# A nanobody against a Lactobacillus cysteine desulfurase

## The starting design

The starting design is a 120-residue nanobody that sets all three CDR loops against its target, a cysteine desulfurase from an unclassified Lactobacillus, or possibly one domain of it. The structures here are modelled, so every outcome is a prediction and not a measurement.

Target sequence: MLKEVNTIKGDDKSYRVNKNIKRYSLTDVGFAKTKRGNFVMQRSLDPMDPYTAKKKLKIAIDGDLKLLDMSTTDASGLRAIDIFKNTGDKEAIEQYHFLINNLLDREILEIDE

Starting nanobody: QVKLQQSGGGLVQPGGSLRLSCAASESISGNYVNGWYRQAPGNQRELVATITDFGMTGYADSVKGRFTISRDNAKNTVYLQMNNLEPGDTAVYYCNLYIQGYTGSDPPYWGQGTQVTVSS

Predicted starting complex, target first:
């Protein structure tokens, strides 16, 4: 659900859209505009499986660049999963943090503190 | 239409090094993955290394610590630095580019292939 602040299942850190966000930054990192005017991106959490993408990070930002939705999903992109459950999928967690840190560095997201 | 032009490769002794290059005909933005694959005679093509547009890398266990994938965005070129080469690394190496769209993926673009031969 698009909200001002969002947290993926099992994570203890929350994020929001960066106040300095630029529309071109979204296109540059692979967000695609939907017919409803929102921006959506999906990325694999397994770099050695770029086609199948058994686990994905899915991020949506609304057209006004104010609201954020985030989830980690299975390959369908429709079922939310908890990558931290059962001591966690260490590789998926590392890829998740790598992706988030890049979005922070690119001023797309910021930490909600 | 993106075209991938490979260069590098050749014959090298065991323990030697080579750097493969793969230049894209145009700048790519968005969500994409570059990969290096290899295929030895009689074997299936196998994924060797990947790099995403964000710079996340992945490596097959057989090459970890010896191979390094990198990208020069100004030149639209991805590289595979291959060090401490072994006879088992002998193969045709292919680069590819995979662009992930919002609702699906295009088929990957492939380079033409480059022979690497490691011979004692």
């Amino acid at each position: 659900m698009l909200k001002e602040v969002n947290t993926i299942k099992g994570d203890d850190k929350s994020y929001r859209v960066n106040k300095n966000i630029k529309r071109y930054s979204l296109t540059d990192v692979g967000f695609a505009k939907t017919k409803r005017g929102n921006f959506v991106m999906q990325r694999s959490l397994d770099p050695m499986d770029p086609y199948t993408a058994k686990k994905k990070l899915k991020i949506a930002i609304d057209g006004d660049l104010k609201l954020l939705d985030m989830s980690t999903t299975d390959a369908s992109g429709l079922r939310a999963i908890d990558i931290f459950k059962n001591t966690g999928d260490k590789e998926a967690i590392e890829q998740y943090h790598f992706l988030i840190n890049n979005l922070l560095d690119r001023e797309i997201l910021e930490i909600d503190e | 239409q993106v075209k991938l032009q490979q260069s590098g490769g050749g014959l090298v002794q065991p323990g030697g090094s080579l750097r493969l290059s793969c230049a894209a005909s145009e700048s790519i933005s968005g969500n994409y993955v570059n990969g290096w694959y290899r295929q030895a005679p009689g074997n299936q093509r196998e994924l060797v290394a990947t790099i995403t547009d964000f710079g996340m890398t992945g490596y097959a266990d057989s090459v970890k610590g010896r191979f390094t994938i990198s990208r020069d965005n100004a030149k639209n070129t991805v590289y595979l630095q291959m060090n401490n080469l072994e006879p088992g690394d002998t193969a045709v190496y292919y680069c590819n580019l995979y662009i992930q769209g919002y609702t699906g993926s295009d088929p990957p673009y492939w380079g033409q292939g480059t022979q690497v031969t490691v011979s004692s």

Numbering runs sequentially along each chain, without an antibody scheme.

In the binder's CDR1, Gly30 forms a backbone hydrogen bond with target Asp28, while Asn31 hydrogen-bonds to target Arg43 and the backbone of target Gln42. In CDR2, Asp53 makes a salt bridge with that arginine, and Phe54 and Met56 rest against the target's helices. The binder's Val33, Leu47 and Thr50 meet the target loop around Pro47, Met48 and Pro50. From CDR3, Asn96, Tyr98 and Pro108 gather around target Tyr51.

Each round mutates the binder and compares the variant with the parent, the best design so far.

## CDR1 and CDR2

Round 1. What happens to binding with glycine 30 to glutamine and phenylalanine 54 to tyrosine?

Result: It likely goes down. Gln30 touches target Asp28 but lacks glycine's backbone hydrogen bond. Tyr54 bonds to target Gln95 and meets Phe98, giving up the target's Val29, Asn102, Leu103 and Arg106. Its hydroxyl may draw the ring out of place, though either mutation could be responsible.

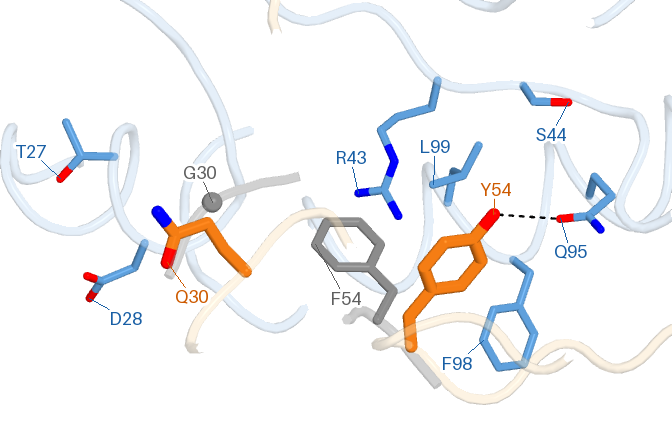
Glycine 30 to glutamine and phenylalanine 54 to tyrosine near target Asp28, Arg43 and Gln95, with old side chains gray, new ones orange and target residues blue. Each close-up shows one of several predicted models, with close polar atoms joined by dashes; some don't hold up in repeat predictions, and the text doesn't count them.

Round 2. Does the serine 29 to aspartate variant lose affinity?

Result: Yes, a loss is predicted. Ser29, in CDR1, has no lasting contact, whereas aspartate brings a negative charge near target Asp28. Repulsion may contribute.

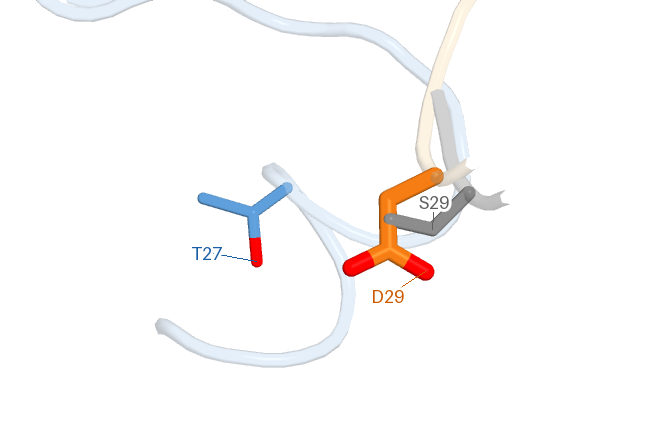
Serine 29 to aspartate, with target Thr27.

Round 3. Briefly: glycine 58 to methionine and binding?

Result: Predicted binding is severely impaired. Gly58, in CDR2, only grazes target Pro47 and Met48, and the variant cannot be placed reliably on the target. There may be little room for a side chain here.

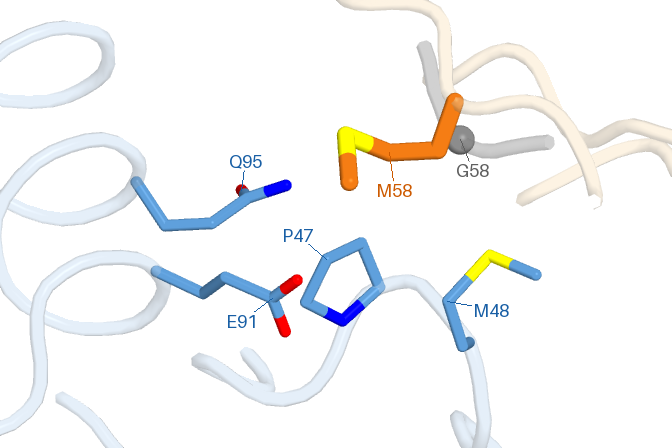
Glycine 58 to methionine near target Pro47, Met48, Glu91 and Gln95.

Round 4. Do glycine 30 to leucine and glycine 55 to histidine weaken or strengthen the grip?

Result: They greatly weaken the modelled grip. In the parent, Gly30 bonds to the backbone of target Asp28 and Gly55 brushes target Phe98. The variant has no dependable binding position. Glycine permits turns that other residues strain to make, which might matter at either site.

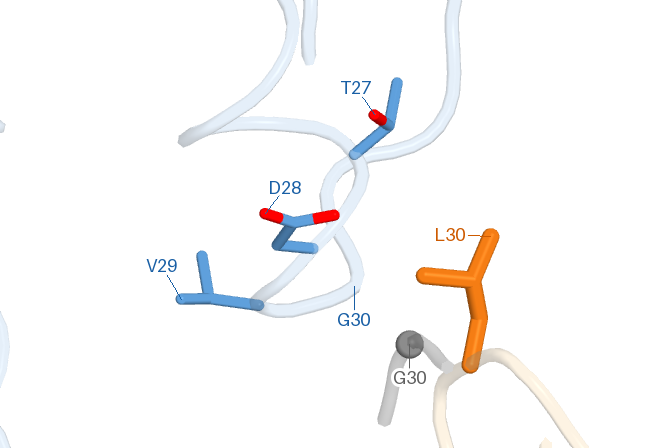
Glycine 30 to leucine beside target Thr27, Asp28, Val29 and Gly30.

Round 5. What happens to binding in the aspartate 53 to asparagine variant?

Result: It likely goes down. The salt bridge to target Arg43 gives way to neutral hydrogen bonds with that arginine and the backbone of target Val29, and binder Asn31 gains contact with target Gly30. Since the side chains are nearly the same shape, the negative charge is probably what counts.

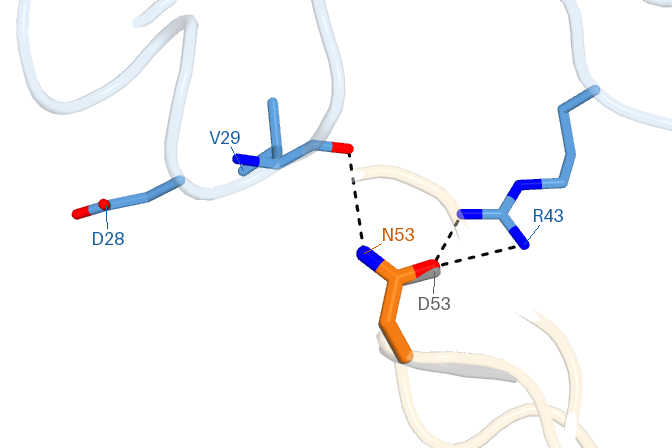
Aspartate 53 to asparagine among target Asp28, Val29 and Arg43.

## CDR3 and the flanks of CDR2

Round 6. Does the aspartate 106 to threonine variant lose affinity?

Result: No, it gains predicted affinity and becomes the parent. Neither residue at this CDR3 position touches the target consistently, so the contacts do not explain the gain.

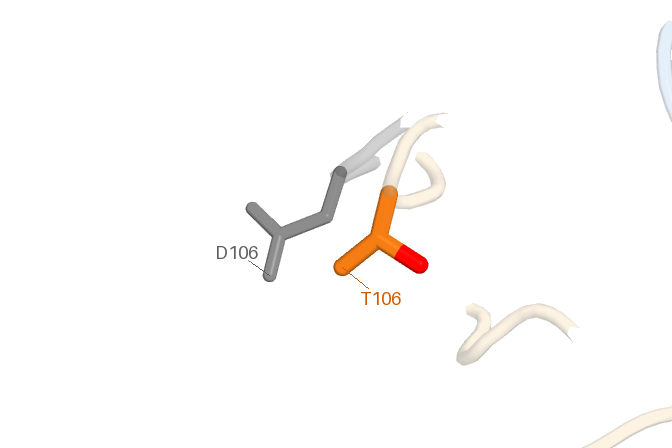
Aspartate 106 to threonine, with no target residue near enough to draw.

Round 7. Briefly: threonine 50 to serine plus tyrosine 59 to histidine, and binding?

Result: Little effect is predicted, and the parent stays. Serine keeps the hydroxyl and the hydrogen bond to the backbone of target Pro47, so threonine's methyl seems dispensable. His59 skims target Met48 as tyrosine does, and binder Ser105 gains contact with target Tyr51.

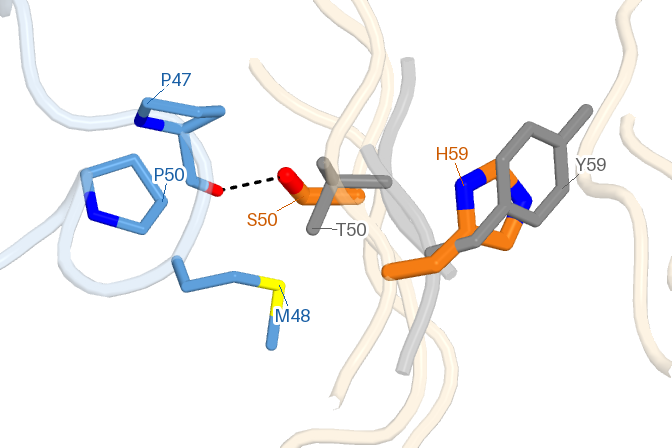
Threonine 50 to serine and tyrosine 59 to histidine near target Pro47, Met48 and Pro50.

Round 8. Do phenylalanine 54 to tryptophan and glycine 58 to valine weaken or strengthen the grip?

Result: They sharply weaken the predicted grip. Trp54 keeps most of phenylalanine's contacts but misses target Arg106. Val58 presses on target Pro47 and Met48, which glycine only grazes, and binder Gly30 loses its bond to target Asp28. Added bulk at either site may shift the binder, and round 3 casts suspicion on position 58.

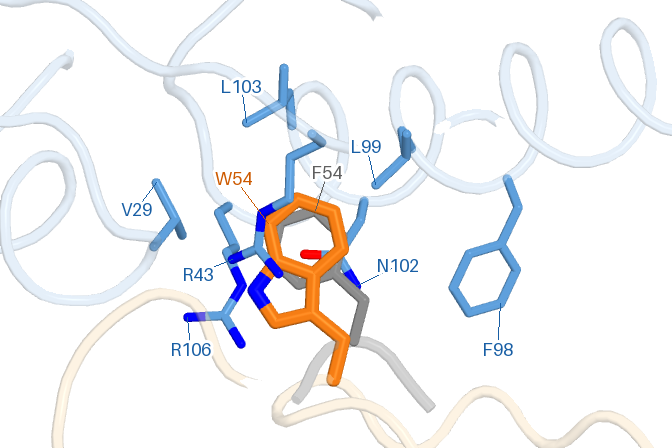
Phenylalanine 54 to tryptophan among target Val29, Arg43, Leu99, Asn102, Leu103 and Arg106.

Round 9. What happens to binding with glycine 101 to alanine and tyrosine 102 to phenylalanine?

Result: It likely stays put, and neither mutation is kept. Position 101 makes no lasting contact either way. Phe102 still lies against target Val40 but drops tyrosine's packing and backbone hydrogen bond with target Gln42, while binder Tyr98 leaves target Pro50. These CDR3 contacts seem to matter little.

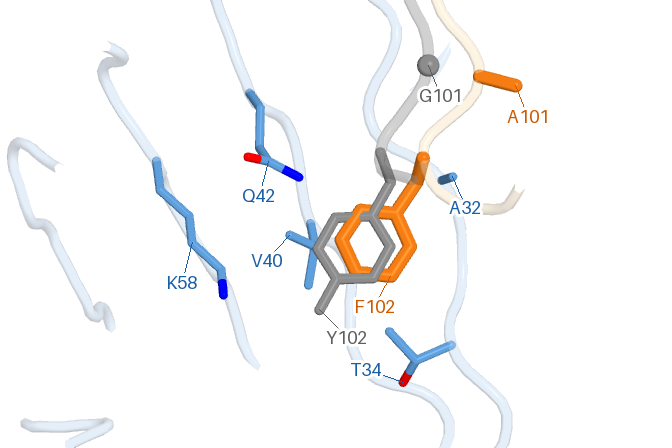
Glycine 101 to alanine and tyrosine 102 to phenylalanine near target Ala32, Thr34, Val40 and Gln42.

## The target's Arg43 region and its surroundings

Round 10. Does the asparagine 31 to phenylalanine variant lose affinity?

Result: Yes, the predicted loss is large. Phe31 spreads across target Val29, Gly30, Met41, Arg43 and Leu99 and forms a backbone bond with Val29. However, asparagine's hydrogen bonds to target Gln42 and Arg43 disappear, and binder Phe54 leaves target Arg106. Broader packing apparently cannot replace a small, well-placed polar group.

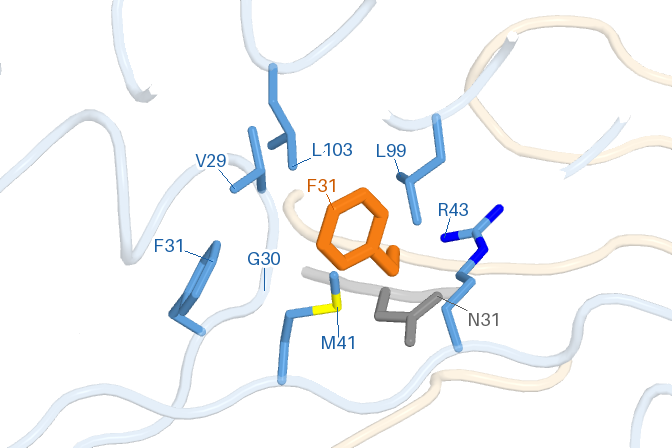
Asparagine 31 to phenylalanine among target Val29, Gly30, Met41, Arg43 and Leu99.

Round 11. Briefly: phenylalanine 54 to asparagine plus glycine 58 to glutamate, and binding?

Result: Modelled binding is badly impaired, with no trustworthy arrangement of the complex. Asparagine replaces a ring nestled against target Val29, Leu99 and Leu103, and glutamate adds size and charge where glycine skirts target Pro47 and Met48. Either could be enough.

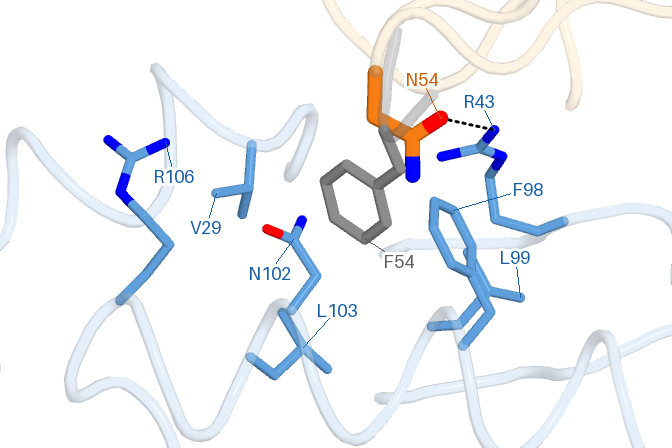
Phenylalanine 54 to asparagine near target Val29, Arg43, Leu99 and Leu103.

Round 12. Does phenylalanine 54 to leucine weaken or strengthen the grip?

Result: Neither, the predicted grip is essentially unchanged, and the parent keeps Phe54. Leucine holds target Val29, Arg43 and Asn102 but not Leu99, Leu103 or Arg106. Binder Met56 picks up target Leu99, perhaps compensating, while binder Gly30 loses its bond to target Asp28. A moderately sized hydrophobic residue appears sufficient, even without a ring.

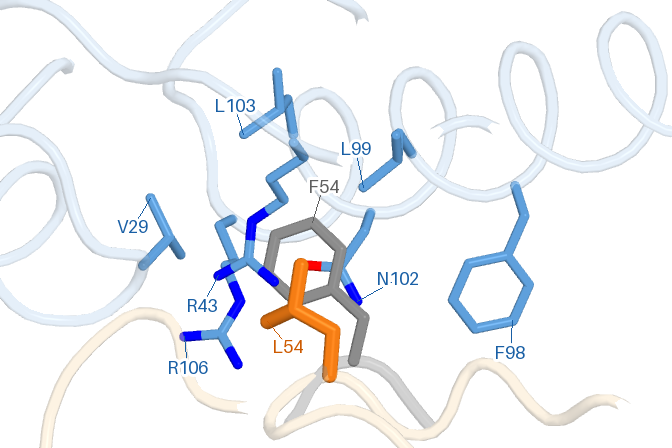
Phenylalanine 54 to leucine near target Val29, Arg43, Leu99 and Asn102.

Round 13. What happens to binding with glycine 30 to glutamate and proline 108 to phenylalanine?

Result: It likely falls steeply. The parent's Gly30 bonds to target Asp28 and its Pro108 rests on target Tyr51, but the variant finds no convincing position. Glutamate beside an aspartate is a plausible liability, although the ring at 108 could also interfere.

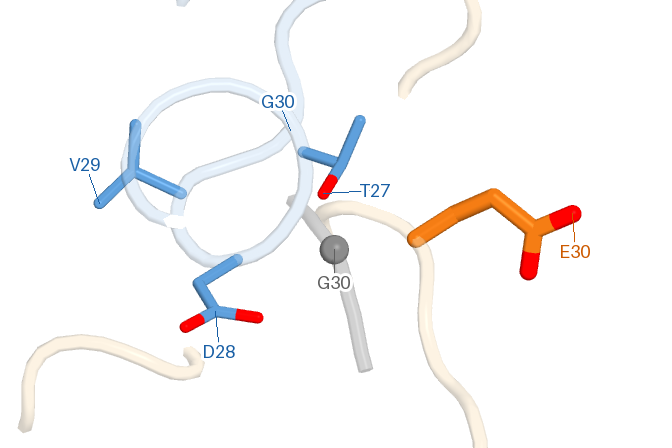
Glycine 30 to glutamate beside target Thr27, Asp28, Val29 and Gly30.

Round 14. Does the variant with phenylalanine 54 to arginine and proline 108 to arginine lose affinity?

Result: Yes, a heavy loss is predicted, and its placement is too uncertain to assign contacts. Phe54 normally sits among the target's leucines, Arg43 and Arg106, a setting likely to disfavor positive charge. The effect of replacing Pro108, beside target Tyr51, cannot be separated from this.

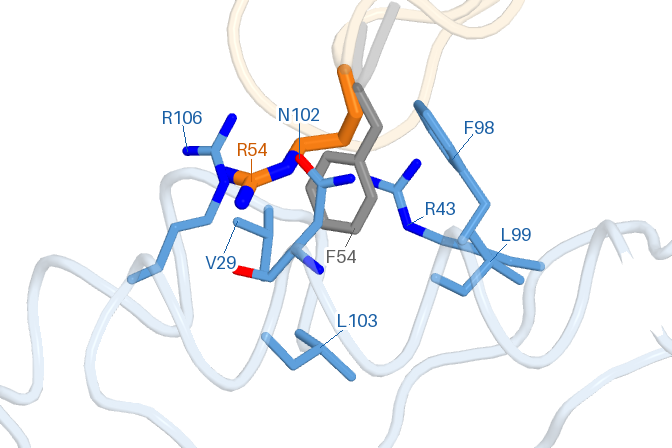
Phenylalanine 54 to arginine, laid onto the parent's pose, near target Arg43, Leu99, Leu103 and Arg106.

Round 15. Briefly: serine 29 to aspartate, now alongside Thr106, and binding?

Result: Predicted binding is greatly impaired. Ser29 brushes target Asp28 in this parent, while Asp29 makes no lasting contact. Backbone hydrogen bonds vanish between binder Gly30 and target Asp28, and between binder Tyr102 and target Gln42. Aspartate may unsettle the loop near the acidic target residue, but other variants shed these bonds harmlessly, so the explanation is incomplete.

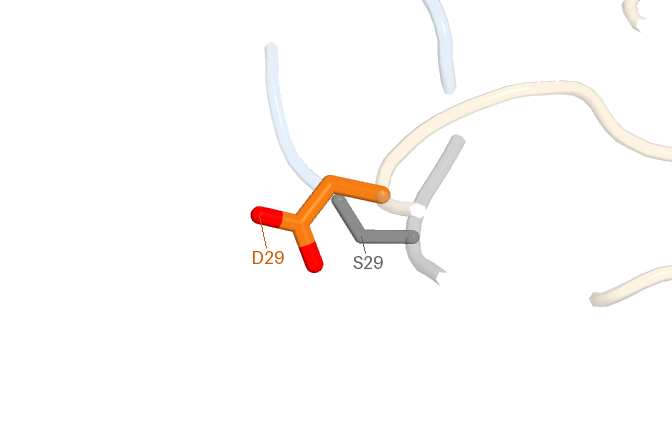
Serine 29 to aspartate, with no target residue within drawing range.

Round 16. Does tyrosine 59 to lysine weaken or strengthen the grip?

Result: It weakens the computed grip. Both residues only skim target Met48, yet binder Phe54 loses target Leu103 and Arg106. Histidine is tolerated in round 7, so a ring here may help support CDR2 in a way that flexible, charged lysine cannot.

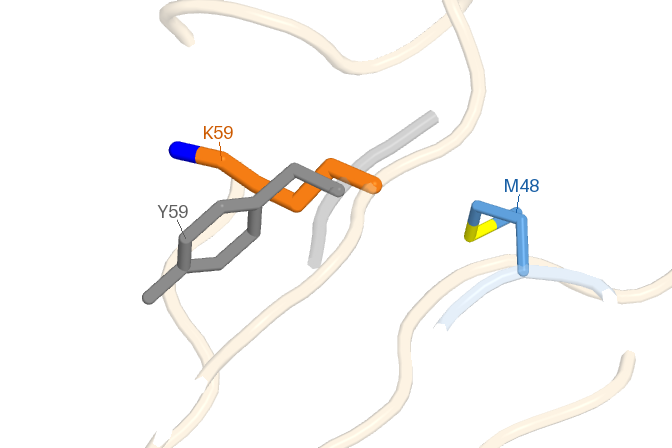
Tyrosine 59 to lysine beside target Met48.

## Around the target's Tyr51

Round 17. What happens to binding with asparagine 96 to glutamine and tyrosine 98 to arginine?

Result: It likely drops sharply. The longer Gln96 loses asparagine's hydrogen bond to target Tyr51. Arg98 bonds to and lies against that tyrosine but gives up target Pro50. Binder Pro108 also leaves Tyr51, and binder Phe54 leaves target Arg106. The original pair seems to fit better, though neither mutation is tested alone.

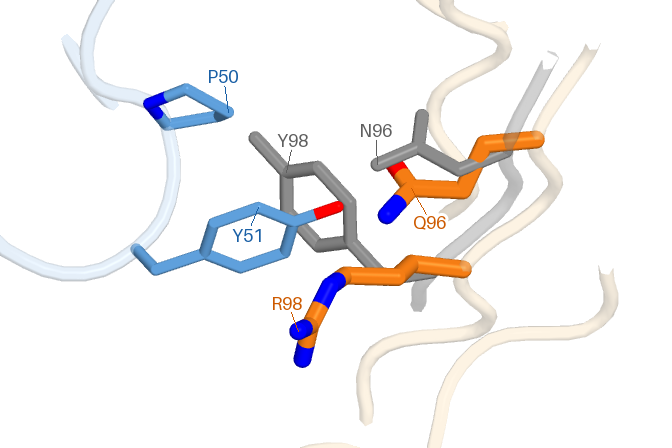
Asparagine 96 to glutamine and tyrosine 98 to arginine beside target Pro50 and Tyr51.

Round 18. Does the variant with threonine 52 to asparagine and proline 108 to glycine lose affinity?

Result: No, it gains predicted affinity and becomes the parent. Asn52, in CDR2, lightly touches target Arg43 and Leu99, where threonine has no lasting contact. Gly108 gives up proline's contact with target Tyr51, but the binder's framework Tyr37 now hydrogen-bonds to that tyrosine, and binder Met56 reaches target Pro47. Removing proline may let Tyr51 settle against the framework, but the credit belongs to the pair.

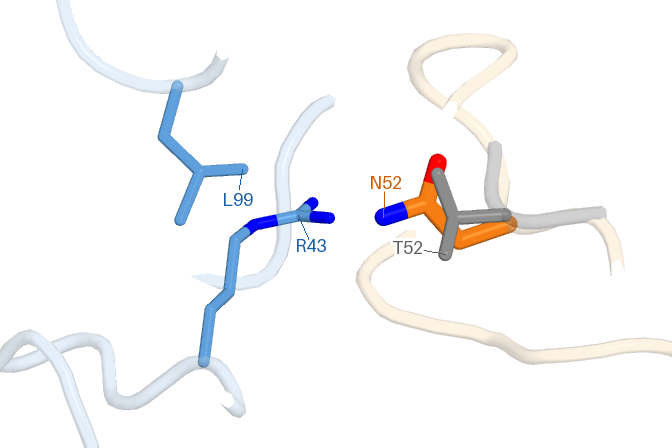
Threonine 52 to asparagine near target Arg43 and Leu99.

## What this target wants

The best design comes from round 18 and carries aspartate 106 to threonine, threonine 52 to asparagine and proline 108 to glycine. Its modelled interface is confident, and its predicted binding is far better than that of the starting design.

Final nanobody: QVKLQQSGGGLVQPGGSLRLSCAASESISGNYVNGWYRQAPGNQRELVATINDFGMTGYADSVKGRFTISRDNAKNTVYLQMNNLEPGDTAVYYCNLYIQGYTGSTPGYWGQGTQVTVSS

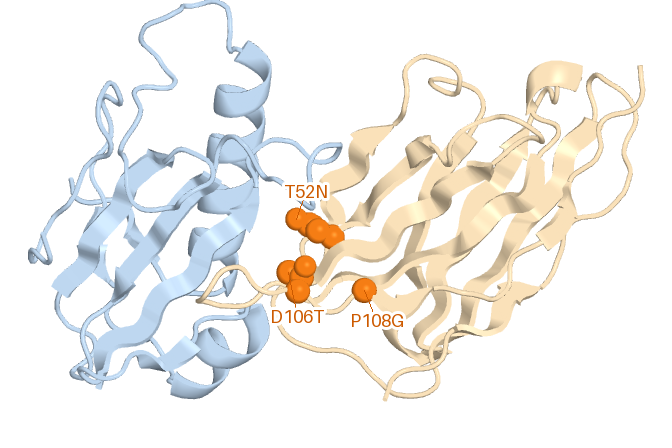
The final complex, with the target pale blue, the binder pale orange and side chains that differ from the start as orange spheres.

The predictions favor a polar anchor around target Arg43, with a small hydrogen-bonding asparagine at binder position 31 and a negative aspartate at 53. Next to it, the target's helices suit a mid-sized hydrophobic residue at binder position 54, either phenylalanine or leucine, with Met56 alongside.

At the target's Pro47 to Tyr51 loop, the favored binder has a small hydroxyl side chain at 50 and hydrophobic packing from Val33 and Leu47. Its Tyr37 and Asn96 hydrogen-bond to target Tyr51, while its Tyr98 lies against that ring. Thr106 and the Asn52 and Gly108 pair are favored too, despite little direct contact.

On the binder, the predictions argue against aspartate at 29, phenylalanine at 31, losing the charge at 53 and lysine at 59. They favor keeping glycine at 30 and 58, and avoiding polar, charged or oversized residues at 54, although much of that evidence comes from paired mutations. Extra contacts appear to be no bargain when they displace the polar anchor.